# Antibody variants against an Arthrobacter YlxR family protein

The antibody Fv studied here covers a mixed surface on a YlxR family protein from Arthrobacter. A histidine-bearing loop leads into an acidic helix, with hydrophobic patches nearby and a strand of charged residues to one side. All structures are computed, and each outcome reflects a predicted interface rather than a measured affinity.

Target: MQQRAPEAAPPQRTCIGCRRREDQAVLLRLAVEEIGGVATVVVDPVRRRPGRGAWMHHEPECVELAVKRHAFGRAFRAKVDSSAVVDQFRAHDEAATTAGPRHTNRPT

Starting Fv: VH: QVQLVQSGAEVKKPGASVKVSCKAFGYNFTLYPLHWVRQAPGQGLEWVGWISPLVGISNYAQKFQGRVTMTRDTSISTAYMELSRLRSDDTAVYYCARFRMFRPSSPIWGQGTMVTVSS VL: DIQMTQSPSSVSASVGDRVTIACRASESIDDRLNWYQQRPGKAPQLLIYAATKLKSGVPSRFSGSGSGTDFTLTINSLQPEDFATYYCQQIYRYHLTFGGGTKLEIK

Here is the predicted structure of the unmutated complex.
């Protein structure tokens, strides 16, 4: 007898960044919201925003792949502003090439 | 320095709950999933679950469903794991860890929190 | 969840021996497999990532091979410091899983 795993297969989605299939439960859902008249990509954490969704891994590398591949516009079949989502995933590890180092003597 | 710093050791009686904290330093806490792994004395590594700090979605190994809750407070870059209805076989070191799918060379482990469950 | 089956559960070997440890995934995980070494009383330390790539500072007597479902860790010319427990870990899906471990003991 073979090992019996699934009763019903969990829903899977393709990450728009890396294009791998993944269980929907672990992916971020992205949606479009009108903000100031602009179709804007937003994170949809409760997965209840209306309209077309897109799905992506919780990884900065998948965000960068989505940018490189123009995946936001393709996924939503529209011209969209993805800058807010992209900025959330760009790390603070950009080089401190200008004023003051990260480690000052300011205690917190 | 990137690090994960966990709360101190706990001694609990059977039936109680424990809440272990894990504070992140040196990186943006919201960017990456945070995992919990435990190891009973003399036993192997056992994955407990993970949380997305960005959105608070969590997923648990089947063994822990109904007894574990993972939460976070992004304002202080801290994740929590709460395990309820403790039994003696929950005695283990509990680790938080950051694992990166696309940069697998750079895992970060917390120092571990010993939880002892005894009468 | 992806099940990781590691064998053997223990190995008894001598300094200078060649040791091979196997890890099998219940479904393809491409090259998304890590190997850890754990000494008694210590946290696990990454040894090999992406199935085959040595972490910086790891001796070249360690090597990893495989992709898909079948993976091996090989230690050539075993040294006294290599007596430890070894774990594989898949990082293909966020429901991470570990192999059961292989305890490498001195003969």
């Amino acid at each position: 007898m073979q090992q019996r795993a699934p009763e019903a297969a969990p829903p899977q989605r393709t990450c728009i960044g890396c294009r791998r299939r993944e269980d929907q439960a672990v992916l971020l859902r992205l949606a479009v919201e009108e903000i100031g008249g602009v179709a804007t990509v937003v994170v949809d954490p409760v997965r209840r925003r209306p309209g077309r969704g897109a799905w992506m891994h919780h990884e900065p590398e998948c965000v960068e792949l989505a940018v490189k591949r123009h995946a936001f516009g393709r996924a939503f079949r529209a011209k969209v502003d993805s800058s807010a989502v992209v900025d959330q995933f760009r790390a603070h590890d950009e080089a401190a090439t200008t004023a003051g180092p990260r480690h000052t003597n300011r205690p917190t | 320095q990137v690090q994960l710093v966990q709360s101190g050791a706990e001694v609990k009686k059977p039936g109680a709950s424990v809440k272990v904290s894990c504070k992140a330093f040196g990186y943006n806490f919201t960017l990456y999933p945070l995992h919990w792994v435990r190891q009973a004395p003399g036993q192997g590594l056992e994955w407990v679950g993970w949380i997305s700090p960005l959105v608070g979605i969590s997923n648990y190994a089947q063994k822990f469903q109904g007894r574990v809750t993972m939460t976070r407070d992004t304002s202080i870059s801290t994740a929590y794991m709460e395990l309820s209805r403790l039994r003696s076989d929950d005695t283990a070191v509990y680790y938080c860890a950051r694992f990166r799918m696309f940069r697998p060379s750079s895992p970060i482990w917390g120092q571990g929190t010993m939880v002892t469950v005894s009468s | 969840d992806i099940q990781m089956t590691q064998s053997p559960s223990s190995v008894s070997a001598s300094v200078g021996d060649r040791v091979t440890i196997a890890c099998r995934a219940s479904e393809s995980i491409d090259d998304r497999l890590n190997w850890y070494q754990q000494r008694p009383g210590k946290a696990p330390q990454l040894l090999i990532y992406a199935a085959t790539k040595l972490k910086s500072g790891v001796p070249s007597r360690f090597s990893g091979s495989g992709s898909g479902t079948d993976f091996t860790l090989t230690i050539n010319s075993l040294q006294p410091e290599d007596f430890a427990t070894y774990y594989c870990q898949q990082i293909y899906r966020y429901h991470l899983t570990f192999g059961g471990g292989t305890k490498l003991e001195i003969k």

Binder residues carry H: for the heavy chain or L: for the light chain, and target residues have no prefix. Numbering is sequential along each chain.

In the starting model, CDR-H1 rests on P60 and F89, CDR-H2 covers V26 and H58, and CDR-H3 faces E59 and E61. The light chain runs along R20 to D23 and reaches in to E59. Each mutant is compared with the baseline, the best design up to that point.

## H:M101R

H:M101 in CDR-H3 lies against H57 and E59, with a backbone hydrogen bond to the latter. With arginine here, predicted binding is essentially unchanged, and the baseline stays. In a shifted pose, H:R101 forms a salt bridge with E59 and a hydrogen bond to H57. It also approaches R20, whose like charge may offset those gains.

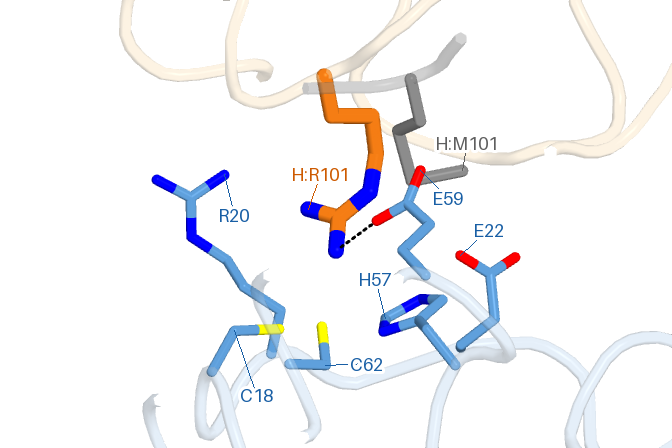
H:M101R, with the old side chain in gray, the new one in orange, and target residues including R20, H57 and E59 in blue. Each close-up shows one of several predicted models, with close polar atoms joined by dashes; the text counts only contacts that most of the models share.

## H:I57E

H:I57 in CDR-H2 only grazes A25, P45 and R47. Glutamate is predicted to be tolerated, but is not kept. It pairs with R47, while H:T30 and H:L54 lose their contacts with H58, so gain and loss may cancel.

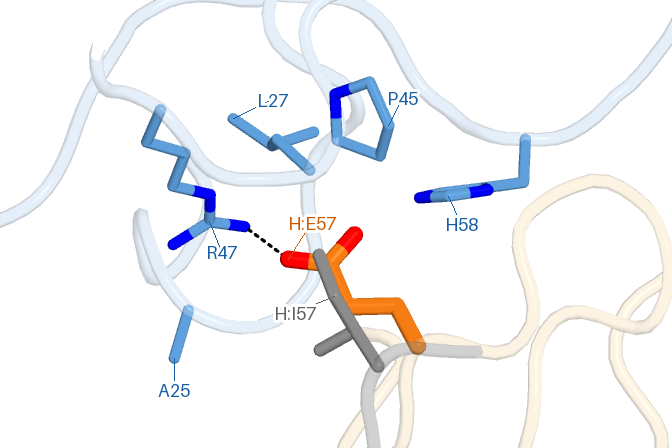
H:I57E beside target A25, P45 and R47.

## L:R93H

L:R93 in CDR-L3 leans on E22 and forms a salt bridge with D23. The edit is predicted to be harmless, leaving the baseline in place. Histidine gives up the salt bridge but hydrogen-bonds to E22, which may compensate.

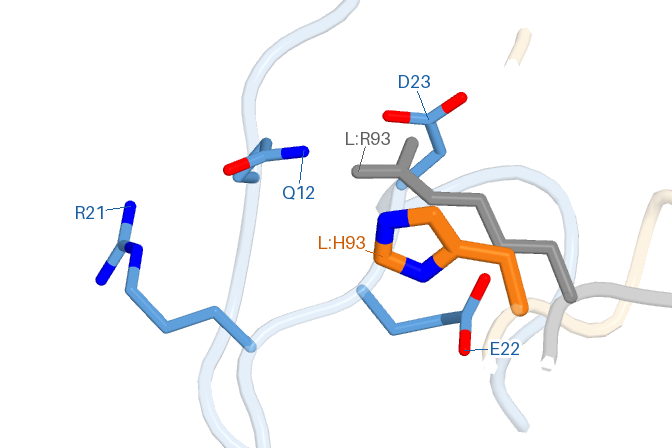
L:R93H with target R21, E22 and D23.

## L:Y92T/L:Y94N

In CDR-L3, L:Y92 rests on R20, while L:Y94 touches V26 and E59 and hydrogen-bonds to E59 and the H58 backbone. Replacing both is predicted to be severely damaging, and the pair is dropped. The mutant cannot be placed on the target with confidence, so its contacts are unknown. Losing two large rings plausibly removes much of the light chain's packing, though neither edit can be blamed alone.

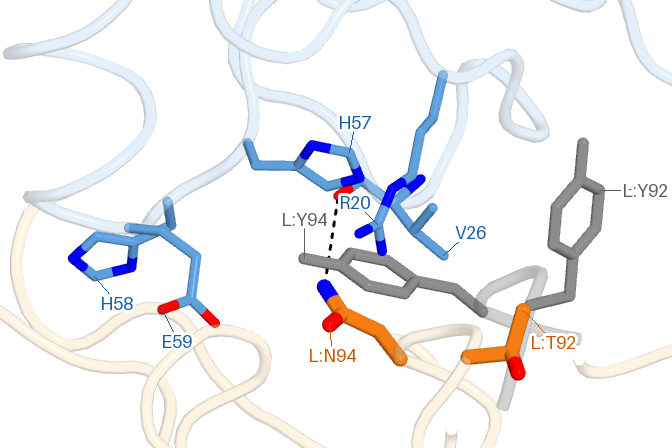
L:Y92T/L:Y94N with target R20, V26, H58 and E59.

## H:L31W

H:L31 in CDR-H1 sits among P60, F89 and A91. Predicted binding is reduced with tryptophan, so leucine stays. The indole meets F89 and H92, the pose moves, and H:T30 and H:L54 let go of H58. The ring is probably too bulky for this recess.

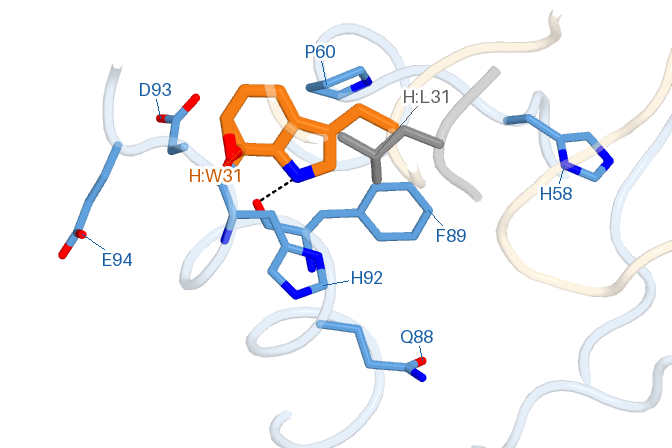
H:L31W among target P60, F89 and H92.

## L:Y94F

This edit removes the hydroxyl from L:Y94, which hydrogen-bonds to H58 and E59. Phenylalanine is predicted to be tolerated, without displacing the baseline. Both bonds disappear, but the ring lies against V26, H57 and E59, and its backbone bonds to E22. The hydroxyl therefore seems dispensable while the ring remains.

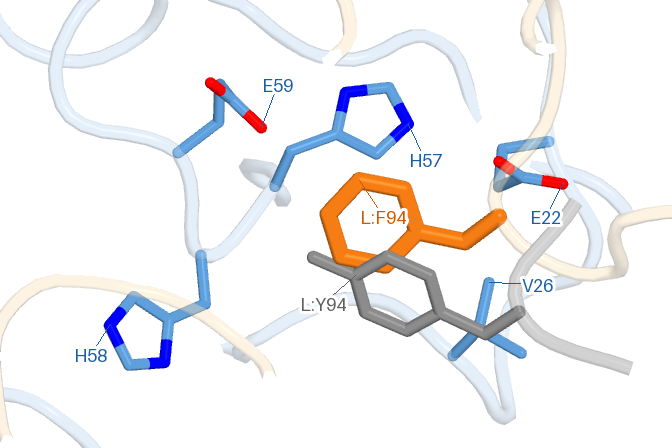
L:Y94F near target E22, V26, H57 and E59.

## H:N59Y

H:N59 in CDR-H2 touches V26. Predicted binding is about unchanged with tyrosine, and asparagine is retained. The ring extends the contact to A25 as the pose adjusts, but this extra surface apparently adds little.

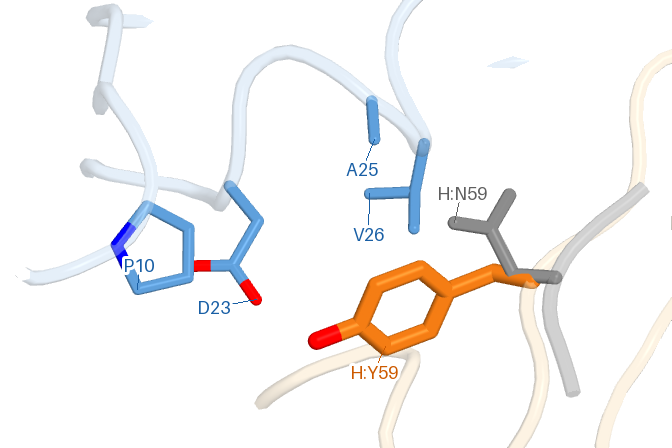
H:N59Y next to target A25 and V26.

## H:L54Y

H:L54 in CDR-H2 contacts H58 and F89. Tyrosine is predicted to be harmless, though it is not carried forward. It settles against V43 and Q88 instead, which looks like an even exchange.

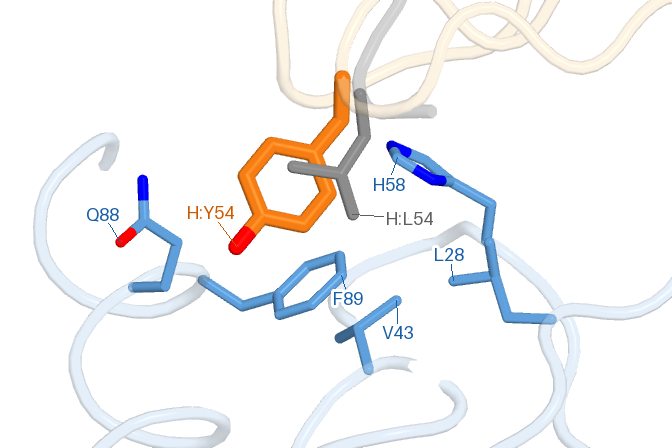
H:L54Y with target V43, H58, Q88 and F89.

## H:I57W/L:Y94S

H:I57 skims A25, P45 and R47, whereas L:Y94 engages V26, H58 and E59. Together the edits are predicted to be harmful, and both are set aside. Tryptophan lies on R47 and bonds to the P45 backbone. Serine bonds to E22 and still touches V26, but no longer reaches H58 or E59. Since phenylalanine is tolerated at L:94, the missing ring is a likely cause, although the tryptophan may contribute.

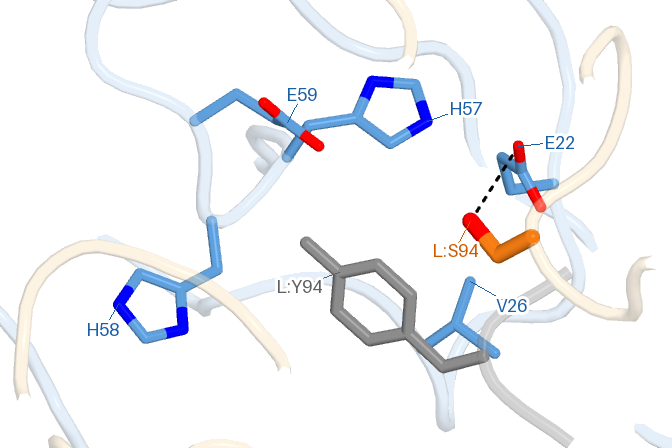
L:Y94S with target E22, V26, H58 and E59.

## H:S52H

H:S52 in CDR-H2 touches H58 and hydrogen-bonds to it. Histidine leaves predicted binding roughly unchanged, so the baseline holds. The new side chain bonds to the H58 backbone, and the pose shifts, moving H:P33 from H58 to E59. Either polar residue seems able to serve H58.

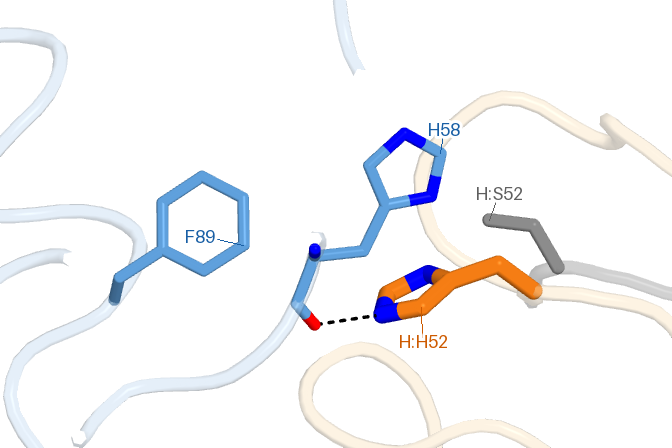
H:S52H beside target H58 and F89.

## H:F102L

H:F102 in CDR-H3 spreads over C18, E59, E61 and C62. Leucine is predicted to be advantageous, and this mutant becomes the baseline. H:L102 touches only E61, while H:W50 gains contact with H58. The shrunken contact does not itself explain the gain, but a smaller side chain may let neighboring loops seat better.

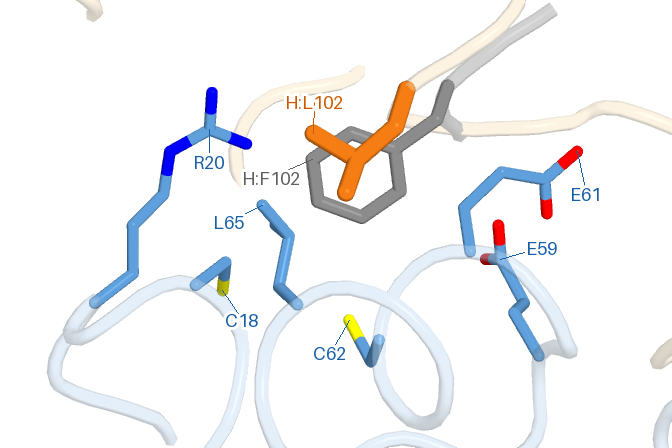
H:F102L among target C18, E59, E61 and C62.

## L:R32F

L:R32 in CDR-L1 lies against R20, bringing two positive charges together. Predicted binding is improved with phenylalanine, which joins H:F102L in the baseline. The ring keeps the contact with R20, although H:N28 slips off H92 elsewhere. Relief of repulsion is the likely reason, and an aromatic face is also a good partner for arginine.

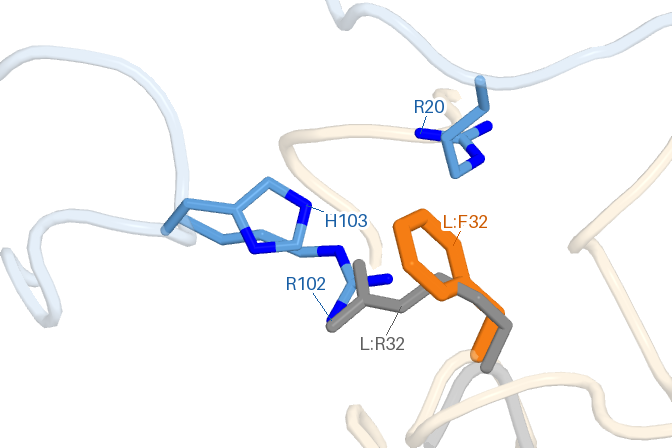
L:R32F with target R20, R102 and H103.

## H:L54Y/H:P104K

In the current baseline, H:L54 touches F89, and H:P104 in CDR-H3 touches target R102. This pair is predicted to be damaging and is not kept. Tyrosine contacts F89 and hydrogen-bonds to Q88, but lysine finds no stable partner, and H:M101 loses its backbone bond to E59. H:L54Y alone is harmless in the starting design, which suggests that removing the rigid proline loosens CDR-H3, though no mutant isolates that edit.

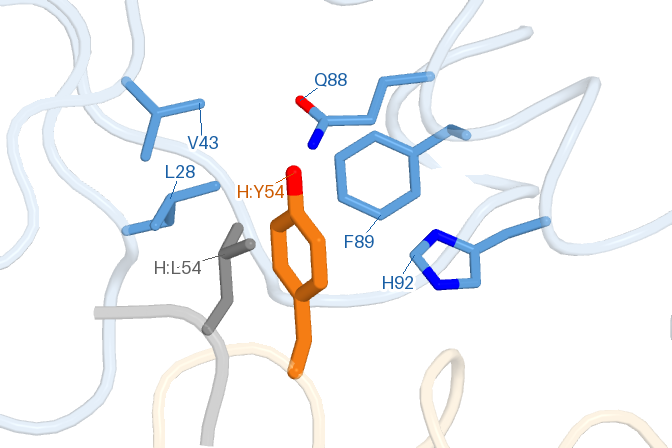
H:L54Y near target Q88, F89 and H92.

## H:L31I/H:M101R

H:L31 occupies the recess formed by P60, F89 and A91. H:M101 now touches R20 and H57, with its backbone bonded to E59. The combination is predicted to be helpful, and both edits enter the baseline.

Isoleucine keeps the same partners, while arginine hydrogen-bonds to H57 and forms a salt bridge with E59. Elsewhere, H:N28 regains H92 and H:P33 meets H58, as L:Y92 leaves R20. Arginine alone makes little difference in the starting design, so the gain could come from isoleucine, from the pairing, or from arginine suiting the altered baseline.

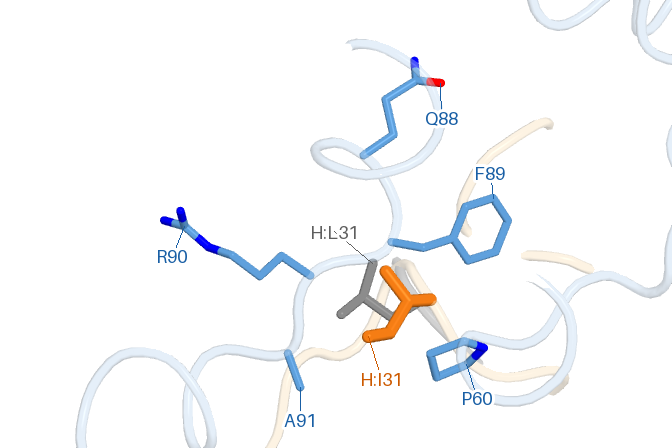
H:L31I among target P60, F89 and A91.

## H:N28D/H:L102I

H:N28 in CDR-H1 touches H92 and bonds to the R90 backbone, and H:L102 rests on E61. Predicted binding is nearly unchanged, and neither edit is adopted. Aspartate moves to A91, isoleucine stays on E61, and contacts appear from H:I57 to P45 and from L:Y92 to R20. Both edits preserve side-chain size, which may explain the tolerance.

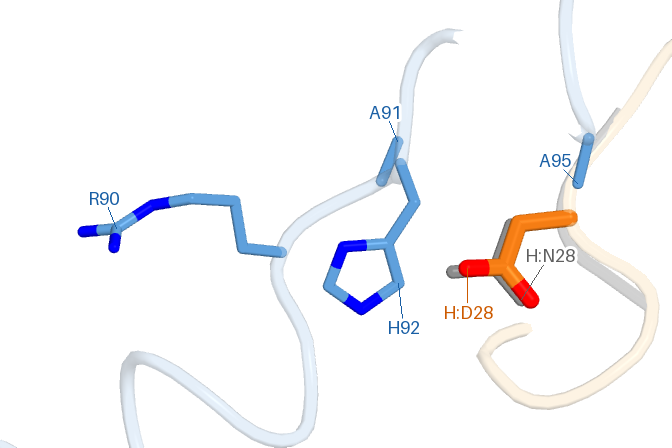
H:N28D near target R90, A91 and H92, with the old binder laid onto the new pose.

## H:I31F

H:I31 fits against P60, F89 and A91. Phenylalanine is predicted to be harmful, so isoleucine remains. The ring keeps those partners and adds Q88, R90 and H92, but the pose shifts and L:Y94 loses its packing against H58. As with tryptophan, extra bulk here seems to disturb the wider interface, despite the broader local contact.

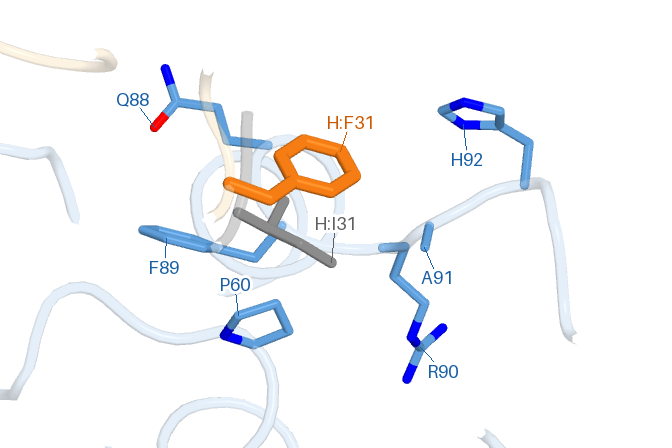
H:I31F with target P60 and Q88 through H92.

## H:L31I/H:M101R/H:F102L/L:R32F

The best design in the series carries these four edits, and its predicted binding is greatly improved over the start. Its interface is modelled with confidence.

Final Fv: VH: QVQLVQSGAEVKKPGASVKVSCKAFGYNFTIYPLHWVRQAPGQGLEWVGWISPLVGISNYAQKFQGRVTMTRDTSISTAYMELSRLRSDDTAVYYCARFRRLRPSSPIWGQGTMVTVSS VL: DIQMTQSPSSVSASVGDRVTIACRASESIDDFLNWYQQRPGKAPQLLIYAATKLKSGVPSRFSGSGSGTDFTLTINSLQPEDFATYYCQQIYRYHLTFGGGTKLEIK

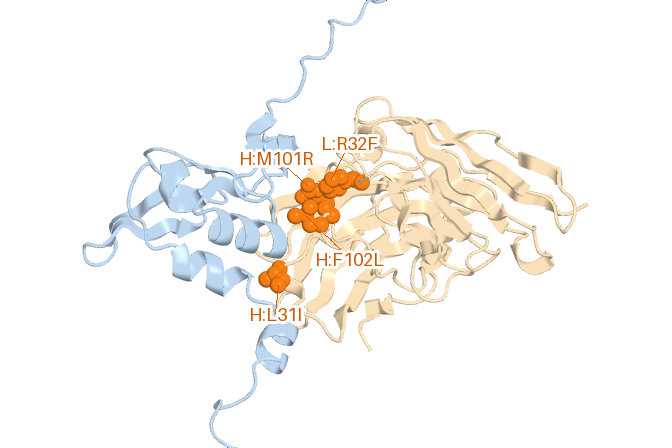
The final complex, with the target pale blue, the binder pale orange, and side chains that differ from the start as orange spheres.

## What this target wants from a binder

The predictions favor an interface centered on target H57, H58 and E59. H:P33, H:W50 and a polar residue at H:52 surround H58, while an aromatic ring at L:94 spans V26 and E59. Arginine at H:101 complements H57 and E59, although its predicted benefit appears only alongside H:L31I in a later baseline.

On the acidic helix, the best model pairs H:R100 with E61 and H:R103 with E64, though neither arginine is varied here. Between them, H:102 favors leucine over phenylalanine, and isoleucine also appears acceptable. The recess at P60, F89 and A91 suits a branched aliphatic residue at H:31, and R20 is better met by a neutral aromatic at L:32. Positions H:54, H:57, H:59 and L:93 each accept a single edit without predicted gain.

The predictions argue against large rings at H:31 and a positive charge at L:32. With less certainty, because the edits come in pairs, they also disfavor small polar replacements for the CDR-L3 tyrosines and the loss of H:P104. Added contacts alone are a poor guide, and what the models seem to reward is a side chain whose size and charge suit its site.